# Designing a minibinder against an ABM domain-containing protein

Target sequence: MKYIFEIPIKEGYTAEDYAEAWLRASELIQRAPGACGTELHRMIGDPDRLIAIAQWENKASRDAMELQHNPDVAEIVRSAAAFCEIRPIGEFEDPERVVNPSTGH

Starting binder: GVLELYEKLKKLLEEMKKQIPGSKEEQQKLLNEFERVMDEFEEEINKVGQKVLEGEPSEENDRRKDLVQFGRYQEVVLWGARGDIERAMRNN

Modelled complex:
Amino acid sequence: MKYIFEIPIKEGYTAEDYAEAWLRASELIQRAPGACGTELHRMIGDPDRLIAIAQWENKASRDAMELQHNPDVAEIVRSAAAFCEIRPIGEFEDPERVVNPSTGH
Amino acid sequence: GVLELYEKLKKLLEEMKKQIPGSKEEQQKLLNEFERVMDEFEEEINKVGQKVLEGEPSEENDRRKDLVQFGRYQEVVLWGARGDIERAMRNN
């Protein structure tokens, strides 16, 4: 499954300010069972708008991570809230349909 | 519980906005109170989450999972709102 969220950066801060916090928090979160990697993308044409795409084996794995308290993650989230908003886009199943370049041959 | 503390935090945000402009002492008092209640809110969410982890699957635990997900999201929103208000207090 994929969890996707948008991160508008607040005035007076930079995407780099958030990215540092995001890396520290993500390294801890990715230790949870079922974590399958995560990535942060900067919007083309708007350097103060990011998205994060996290992958998990299944929804149950991400739910279990979210139910567990990690005080180090919580502190990073508390401080990072000054830099940005977090706007969930949603939780998505594995690809239902896939089209690849040149595979139609 | 989680929802009562959430409502209390929303009321605190409104009280803090009323102190713009306001005395630095009154502003700091409200910021400290907000942080104290936020700590209670986070602890209450953690307790609900622990009940889900320790319990068996059930409709009640599904509702608890939803409450934790709501609470975790609102932690971010509430800390962000405090940060915006604190910045506004310092600029005026």

All structures and binding outcomes described here came from computation, and none was measured.

## Round 1: Glu4Asp

Glu4Asp left predicted binding about the same. This helix 1 position made no lasting contact with the target with either acidic side chain, and the starting design stayed.

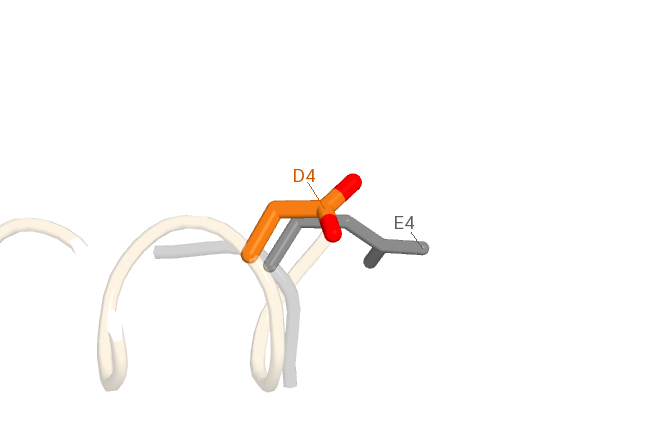
Glu4Asp, with the old side chain gray and the new one orange; target residues, blue in these close-ups, are too distant to appear. Here and below, any dashes link polar atoms that lie close in one sampled model; only those that persist from model to model count as bonds in the text.

## Round 2: Glu42Leu/Arg72Tyr/Arg87Tyr

With Glu42Leu/Arg72Tyr/Arg87Tyr, the modelled interaction got weaker. Tyr72 in helix 3 rested against the target's Glu66 and His69, which arginine had only grazed, while Leu42 stayed out of contact. However, Arg87's hydrogen bond to the target's Ala82 backbone disappeared, as did the binder's Asn46 bond to His69. The added packing may not have repaid those losses.

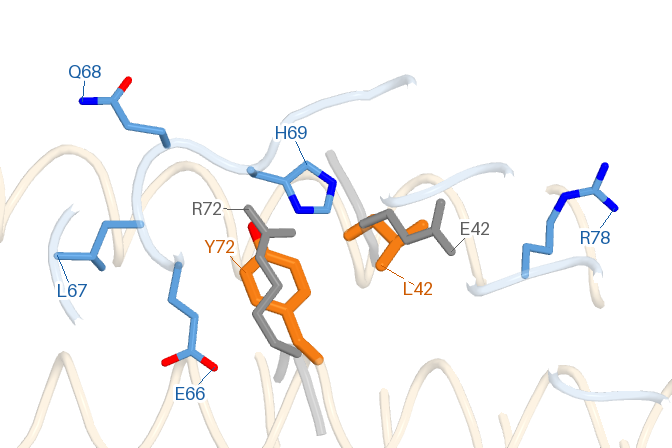
Arg72Tyr and Glu42Leu with target residues Glu66, Leu67, Gln68, His69 and Arg78.

## Round 3: Asn46Tyr

Asn46Tyr was a poorer predicted binder. Asparagine in helix 2 had both touched and hydrogen-bonded to His69 in a target loop. Tyrosine kept only the touch, and the binder's Leu53 lost contact with the target's Gln68. A short polar side chain seems better placed to bond with this histidine.

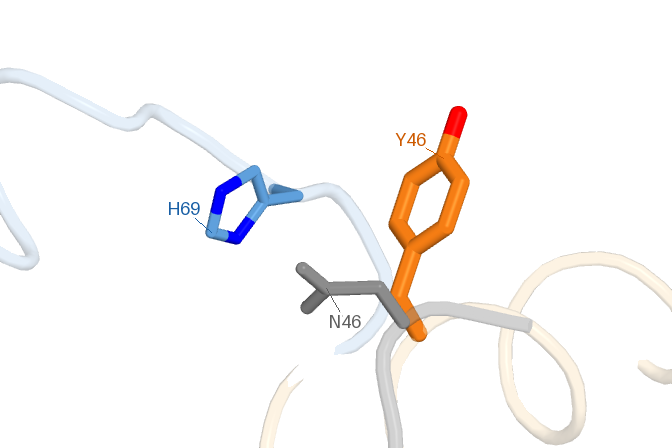
Asn46Tyr beside the target's His69.

## Round 4: Glu42Asp/Val52Ile/Val68Glu

Glu42Asp/Val52Ile/Val68Glu made the modelled interaction much weaker. The binder's Asp42 and Arg72 gained hydrogen bonds to the target's His69, while Asn46 lost hold of it. Ile52 and Glu68 met the target's Leu67, as both valines had. Placing a charge against that greasy side chain was plausibly costly, though no change was isolated.

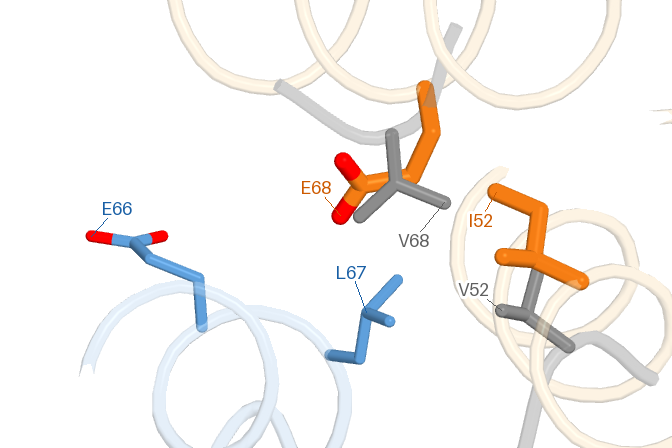
Val68Glu and Val52Ile with the target's Glu66 and Leu67.

## Round 5: Asp39Asn

Predicted binding held level with Asp39Asn. Neither side chain at this helix 2 position engaged the target steadily. The binder's Arg87 gained a hydrogen bond to the target's Glu11 backbone without apparent benefit, and the change was dropped.

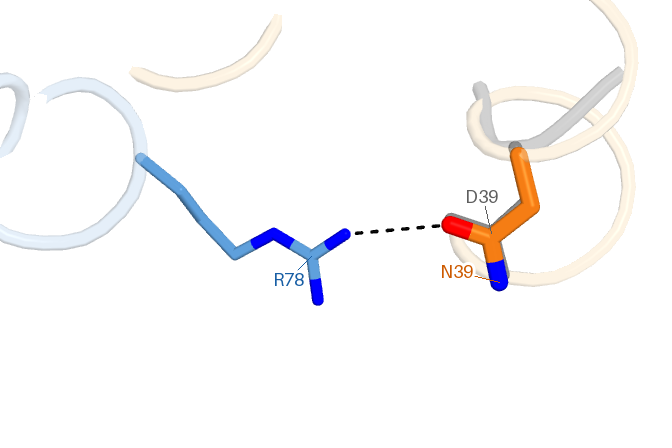
Asp39Asn and the target's Arg78.

## Round 6: Tyr73Phe

Tyr73Phe gave a poorer predicted binder. Both rings lay against Pro88 in a target strand, although the binder's Leu53 slipped away from the target's Gln68. Phenylalanine lacks tyrosine's hydroxyl, but that group had no clear partner in the starting design, so the contacts explain little.

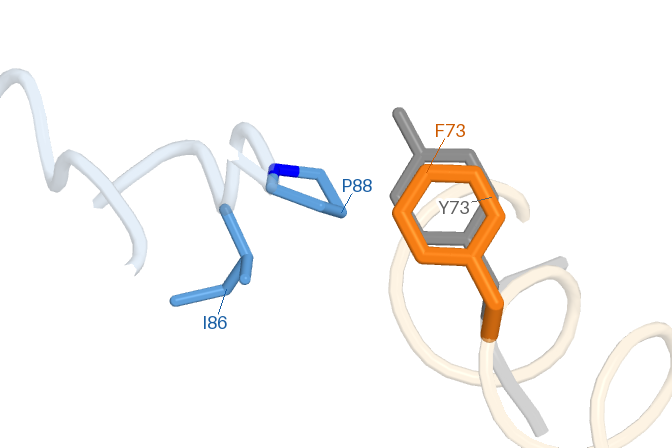
Tyr73Phe next to the target's Ile86 and Pro88.

## Round 7: Asn46Ala/Leu53Phe/Tyr73Phe

The modelled interaction became far weaker with Asn46Ala/Leu53Phe/Tyr73Phe, and the binder could not be placed reliably. The set repeated the unfavorable Tyr73Phe, removed the amide that bonded to the target's His69, and enlarged the leucine that had touched its Leu67 and Gln68. Any of these could have contributed.

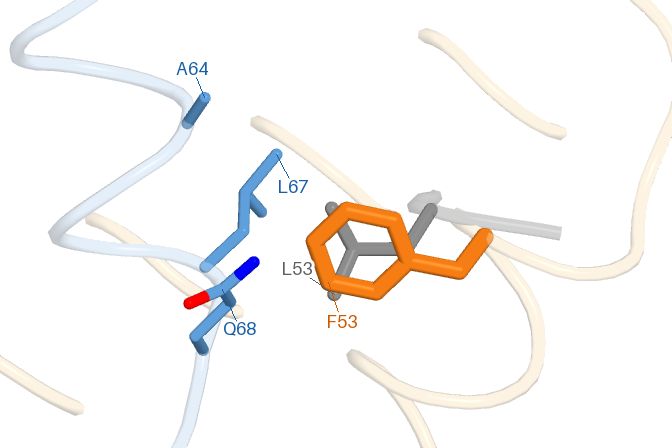
Leu53Phe with target residues Ala64, Leu67 and Gln68.

## Round 8: Lys65Leu

Lys65Leu was a better predicted binder and became the best design so far. Lysine in helix 3 had leaned on the target's Asp63 and Leu67, forming a salt bridge with the aspartate. Leucine gave up the bridge but touched both residues, and the binder's Tyr73 gained a hydrogen bond to the target's Ile86 backbone. Nonpolar cover for Leu67 was probably worth more than an exposed charge pair.

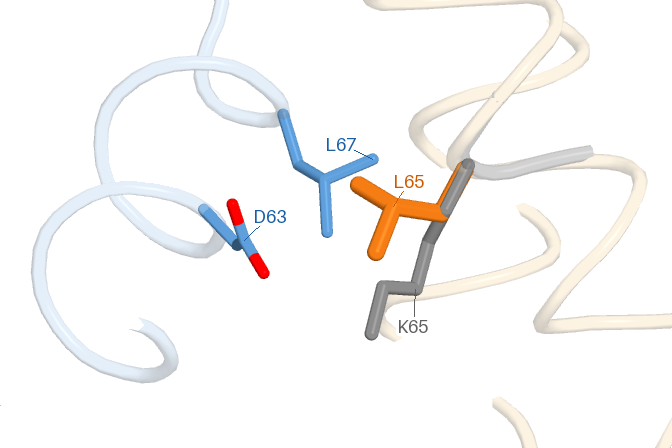
Lys65Leu against the target's Asp63 and Leu67.

## Round 9: Gly49Ala

Added to the Leu65 design, Gly49Ala made little difference to predicted binding and was set aside. Alanine in helix 2 settled against the target's Leu67, which glycine had scarcely reached. Meanwhile, a salt bridge that the binder's Glu42 had been making with the target's Arg78 vanished, perhaps cancelling the gain.

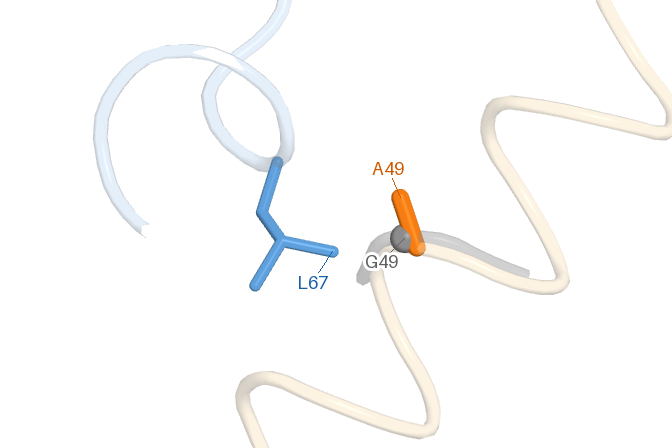
Gly49Ala beside the target's Leu67.

## Round 10: Val68Ile

Val68Ile was a much poorer predicted binder. Isoleucine still met the target's Leu67, but the binder's Glu42, Leu53 and Gln69 lost their respective links to Arg78, Gln68 and Glu66. Such scattered losses suggest that even one extra carbon here shifted how the binder sat.

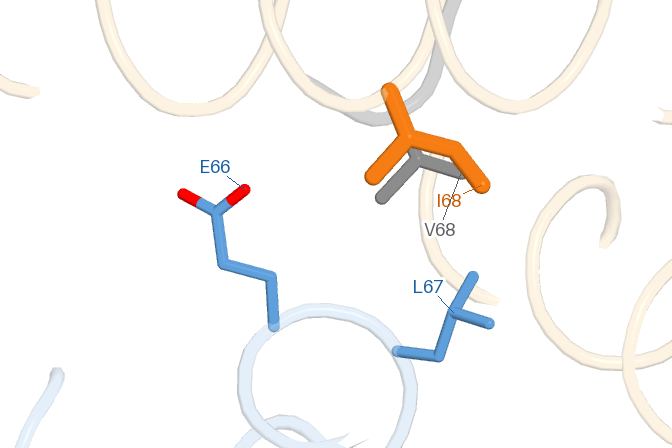
Val68Ile with the target's Glu66 and Leu67.

## Round 11: Asp66Glu

Asp66Glu had no real effect on the modelled interaction. Although it sits in helix 3 next to Leu65, this binder position stayed clear of the target with either side chain, and aspartate was retained.

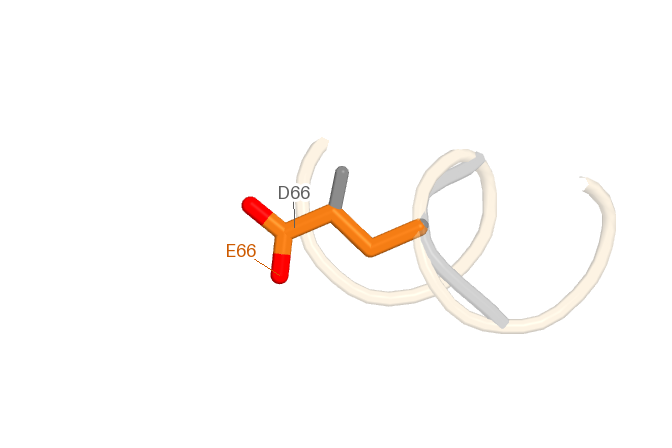
Asp66Glu, with no target residue near enough to draw.

## Round 12: Gly83Ala

The modelled interaction got stronger with Gly83Ala, which joined Leu65 in the best design so far. Glycine had offered the target no stable contact, whereas alanine's methyl group nestled against the target's Ala82. It probably filled a small gap, and alanine's preference for helices may also have steadied helix 3.

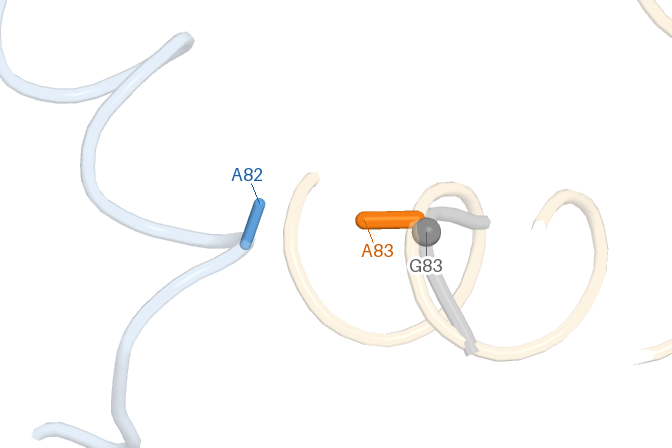
Gly83Ala facing the target's Ala82.

## Round 13: Gln69Lys

Gln69Lys was about as good a predicted binder as the best design so far, and was not kept. Glutamine had hydrogen-bonded to the target's Asp63 and Glu66. Lysine formed salt bridges with Asp63 and Glu91 but also approached the target's positive Lys59 and Arg62, so attraction and repulsion may have balanced.

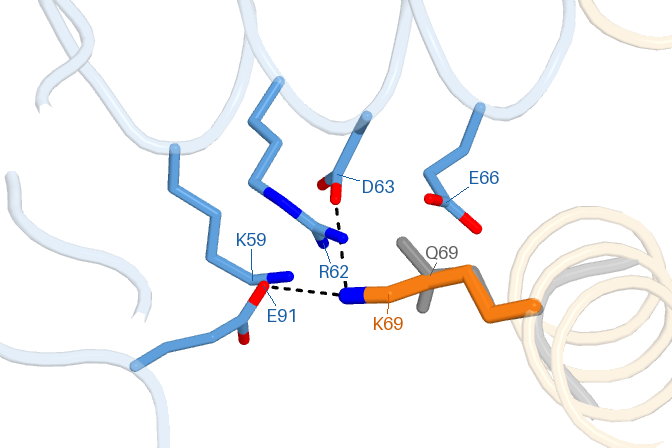
Gln69Lys among target residues Lys59, Arg62, Asp63, Glu66 and Glu91.

## Round 14: Lys51Glu

Predicted binding was essentially unmoved by Lys51Glu. The change reversed a charge on helix 2 where neither residue held on to the target, and lysine stayed.

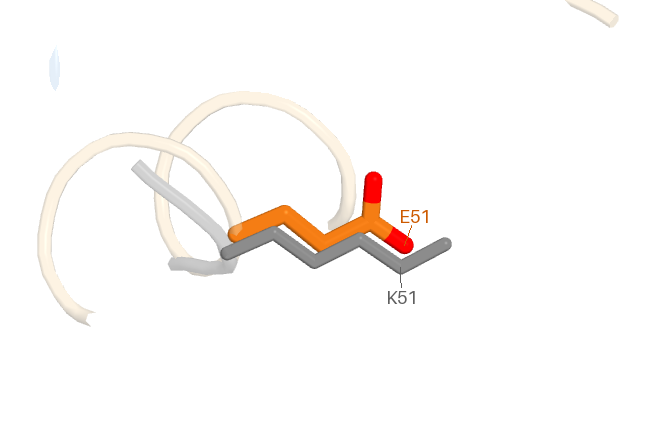
Lys51Glu, too far from the target for any of its residues to be shown.

## Round 15: Glu35Arg/Leu65Gln/Arg72Pro

Glu35Arg/Leu65Gln/Arg72Pro produced a far poorer predicted binder, with no trustworthy placement on the target. Glu35 had paired with the target's Arg78, which arginine would tend to repel. Glutamine made the contact with the target's Leu67 more polar. Proline, a helix breaker, replaced an arginine that by now bonded to the target's Glu66 backbone. Their separate costs are unknown.

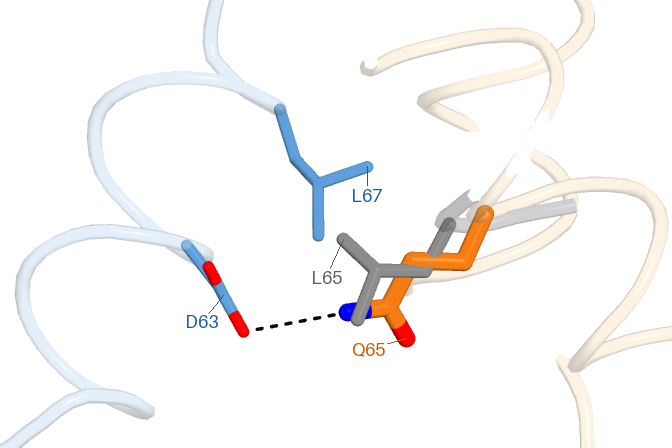
Leu65Gln with the target's Asp63 and Leu67.

## Round 16: Gly49Ala/Gln69Lys/Glu75Ser

Gly49Ala/Gln69Lys/Glu75Ser made the modelled interaction stronger, and all three entered the best design so far. Ala49 again reached the target's Leu67. Lys69 traded glutamine's hydrogen bonds for salt bridges with Asp63 and Glu91 and lay along Glu66, still near Lys59 and Arg62. Elsewhere, the binder's Arg72 bonded to the target's Gln68 backbone, and Val76 met the target's Val77.

Position 75 in helix 3 stayed out of contact before and after. The other two changes had each been neutral alone, so the gain could reflect Ser75, the combination, or both.

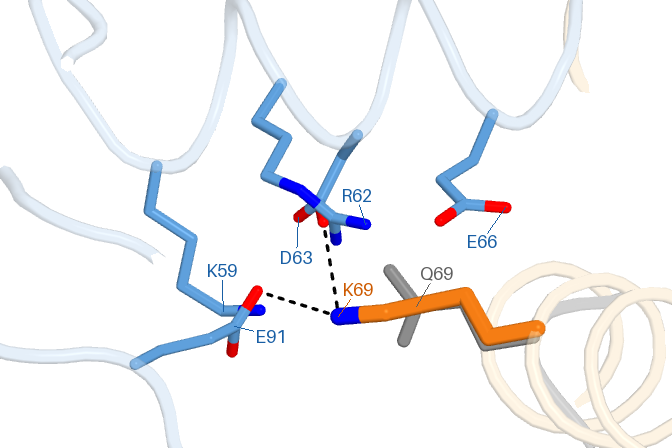
Gln69Lys amid the target's Lys59, Arg62, Asp63, Glu66 and Glu91.

## Round 17: Ala49Phe/Lys69Asn/Trp79Glu

With Ala49Phe/Lys69Asn/Trp79Glu, the modelled interaction got much weaker, and no dependable binding position emerged. Phenylalanine may have crowded the target's Leu67, asparagine could not keep lysine's salt bridges, and glutamate removed the broad ring lying against the target's Arg78. Which mattered most is unclear.

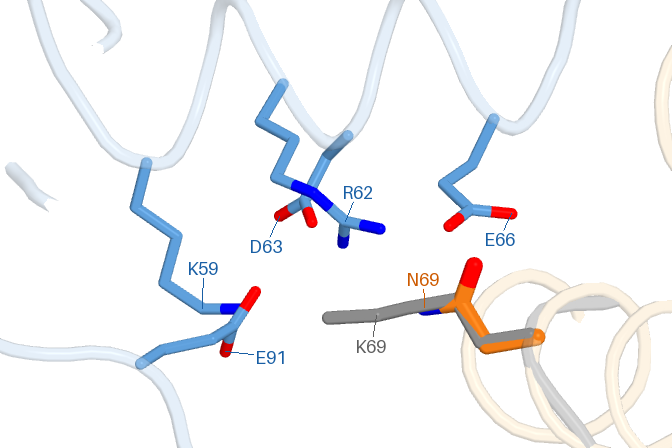
Lys69Asn, with the variant laid onto the earlier design's pose, beside target residues Lys59, Arg62, Asp63, Glu66 and Glu91.

## The final design

The best design overall came from round 16 and carried Gly49Ala/Lys65Leu/Gln69Lys/Glu75Ser/Gly83Ala. It was a far better predicted binder than the start, with a confidently modelled interface.

Final binder: GVLELYEKLKKLLEEMKKQIPGSKEEQQKLLNEFERVMDEFEEEINKVAQKVLEGEPSEENDRRLDLVKFGRYQSVVLWGARADIERAMRNN

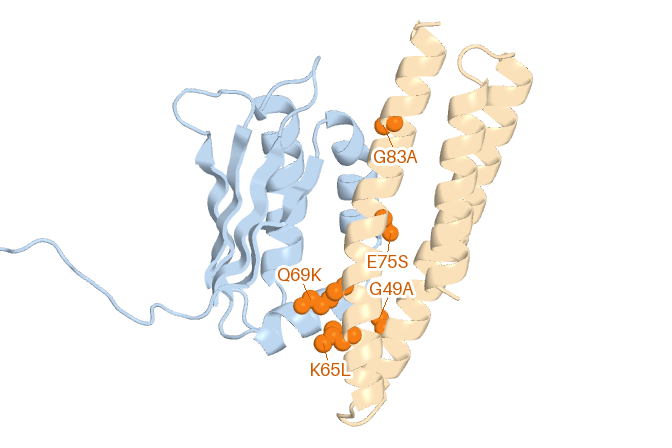
The final complex, with the target pale blue, the binder pale orange and side chains that differ from the start as orange spheres.

## What this target wants

The predictions favor a close-fitting nonpolar pocket around the target's Leu67, built from the binder's Ala49, Val52, Leu53, Leu65 and Val68. Further along helix 3, they favor Tyr73 against the target's Pro88 and Ile86 backbone, and a small alanine at 83 against Ala82. The binder's Val76 covered Val77 and Ile86, and Trp79 covered Arg78, though neither was changed alone.

Among polar contacts, the predictions favor the binder's short Asn46 at His69. The final model also paired the acidic Glu35 and Asp84 with the target's Arg78 and Lys10, and used Arg72 and Gly80 for hydrogen bonds involving backbone atoms. Position 69 faced mixed charges and accepted glutamine or lysine.

The predictions argue against enlarging Val68, putting tyrosine at 46 or removing Tyr73's hydroxyl. Aromatic rings at 49 or 53, a charge at 68 and proline at 72 also look risky, though they appeared only in combinations. Single changes at the noncontacting binder positions 4, 39, 51 and 66 offered no predicted gain.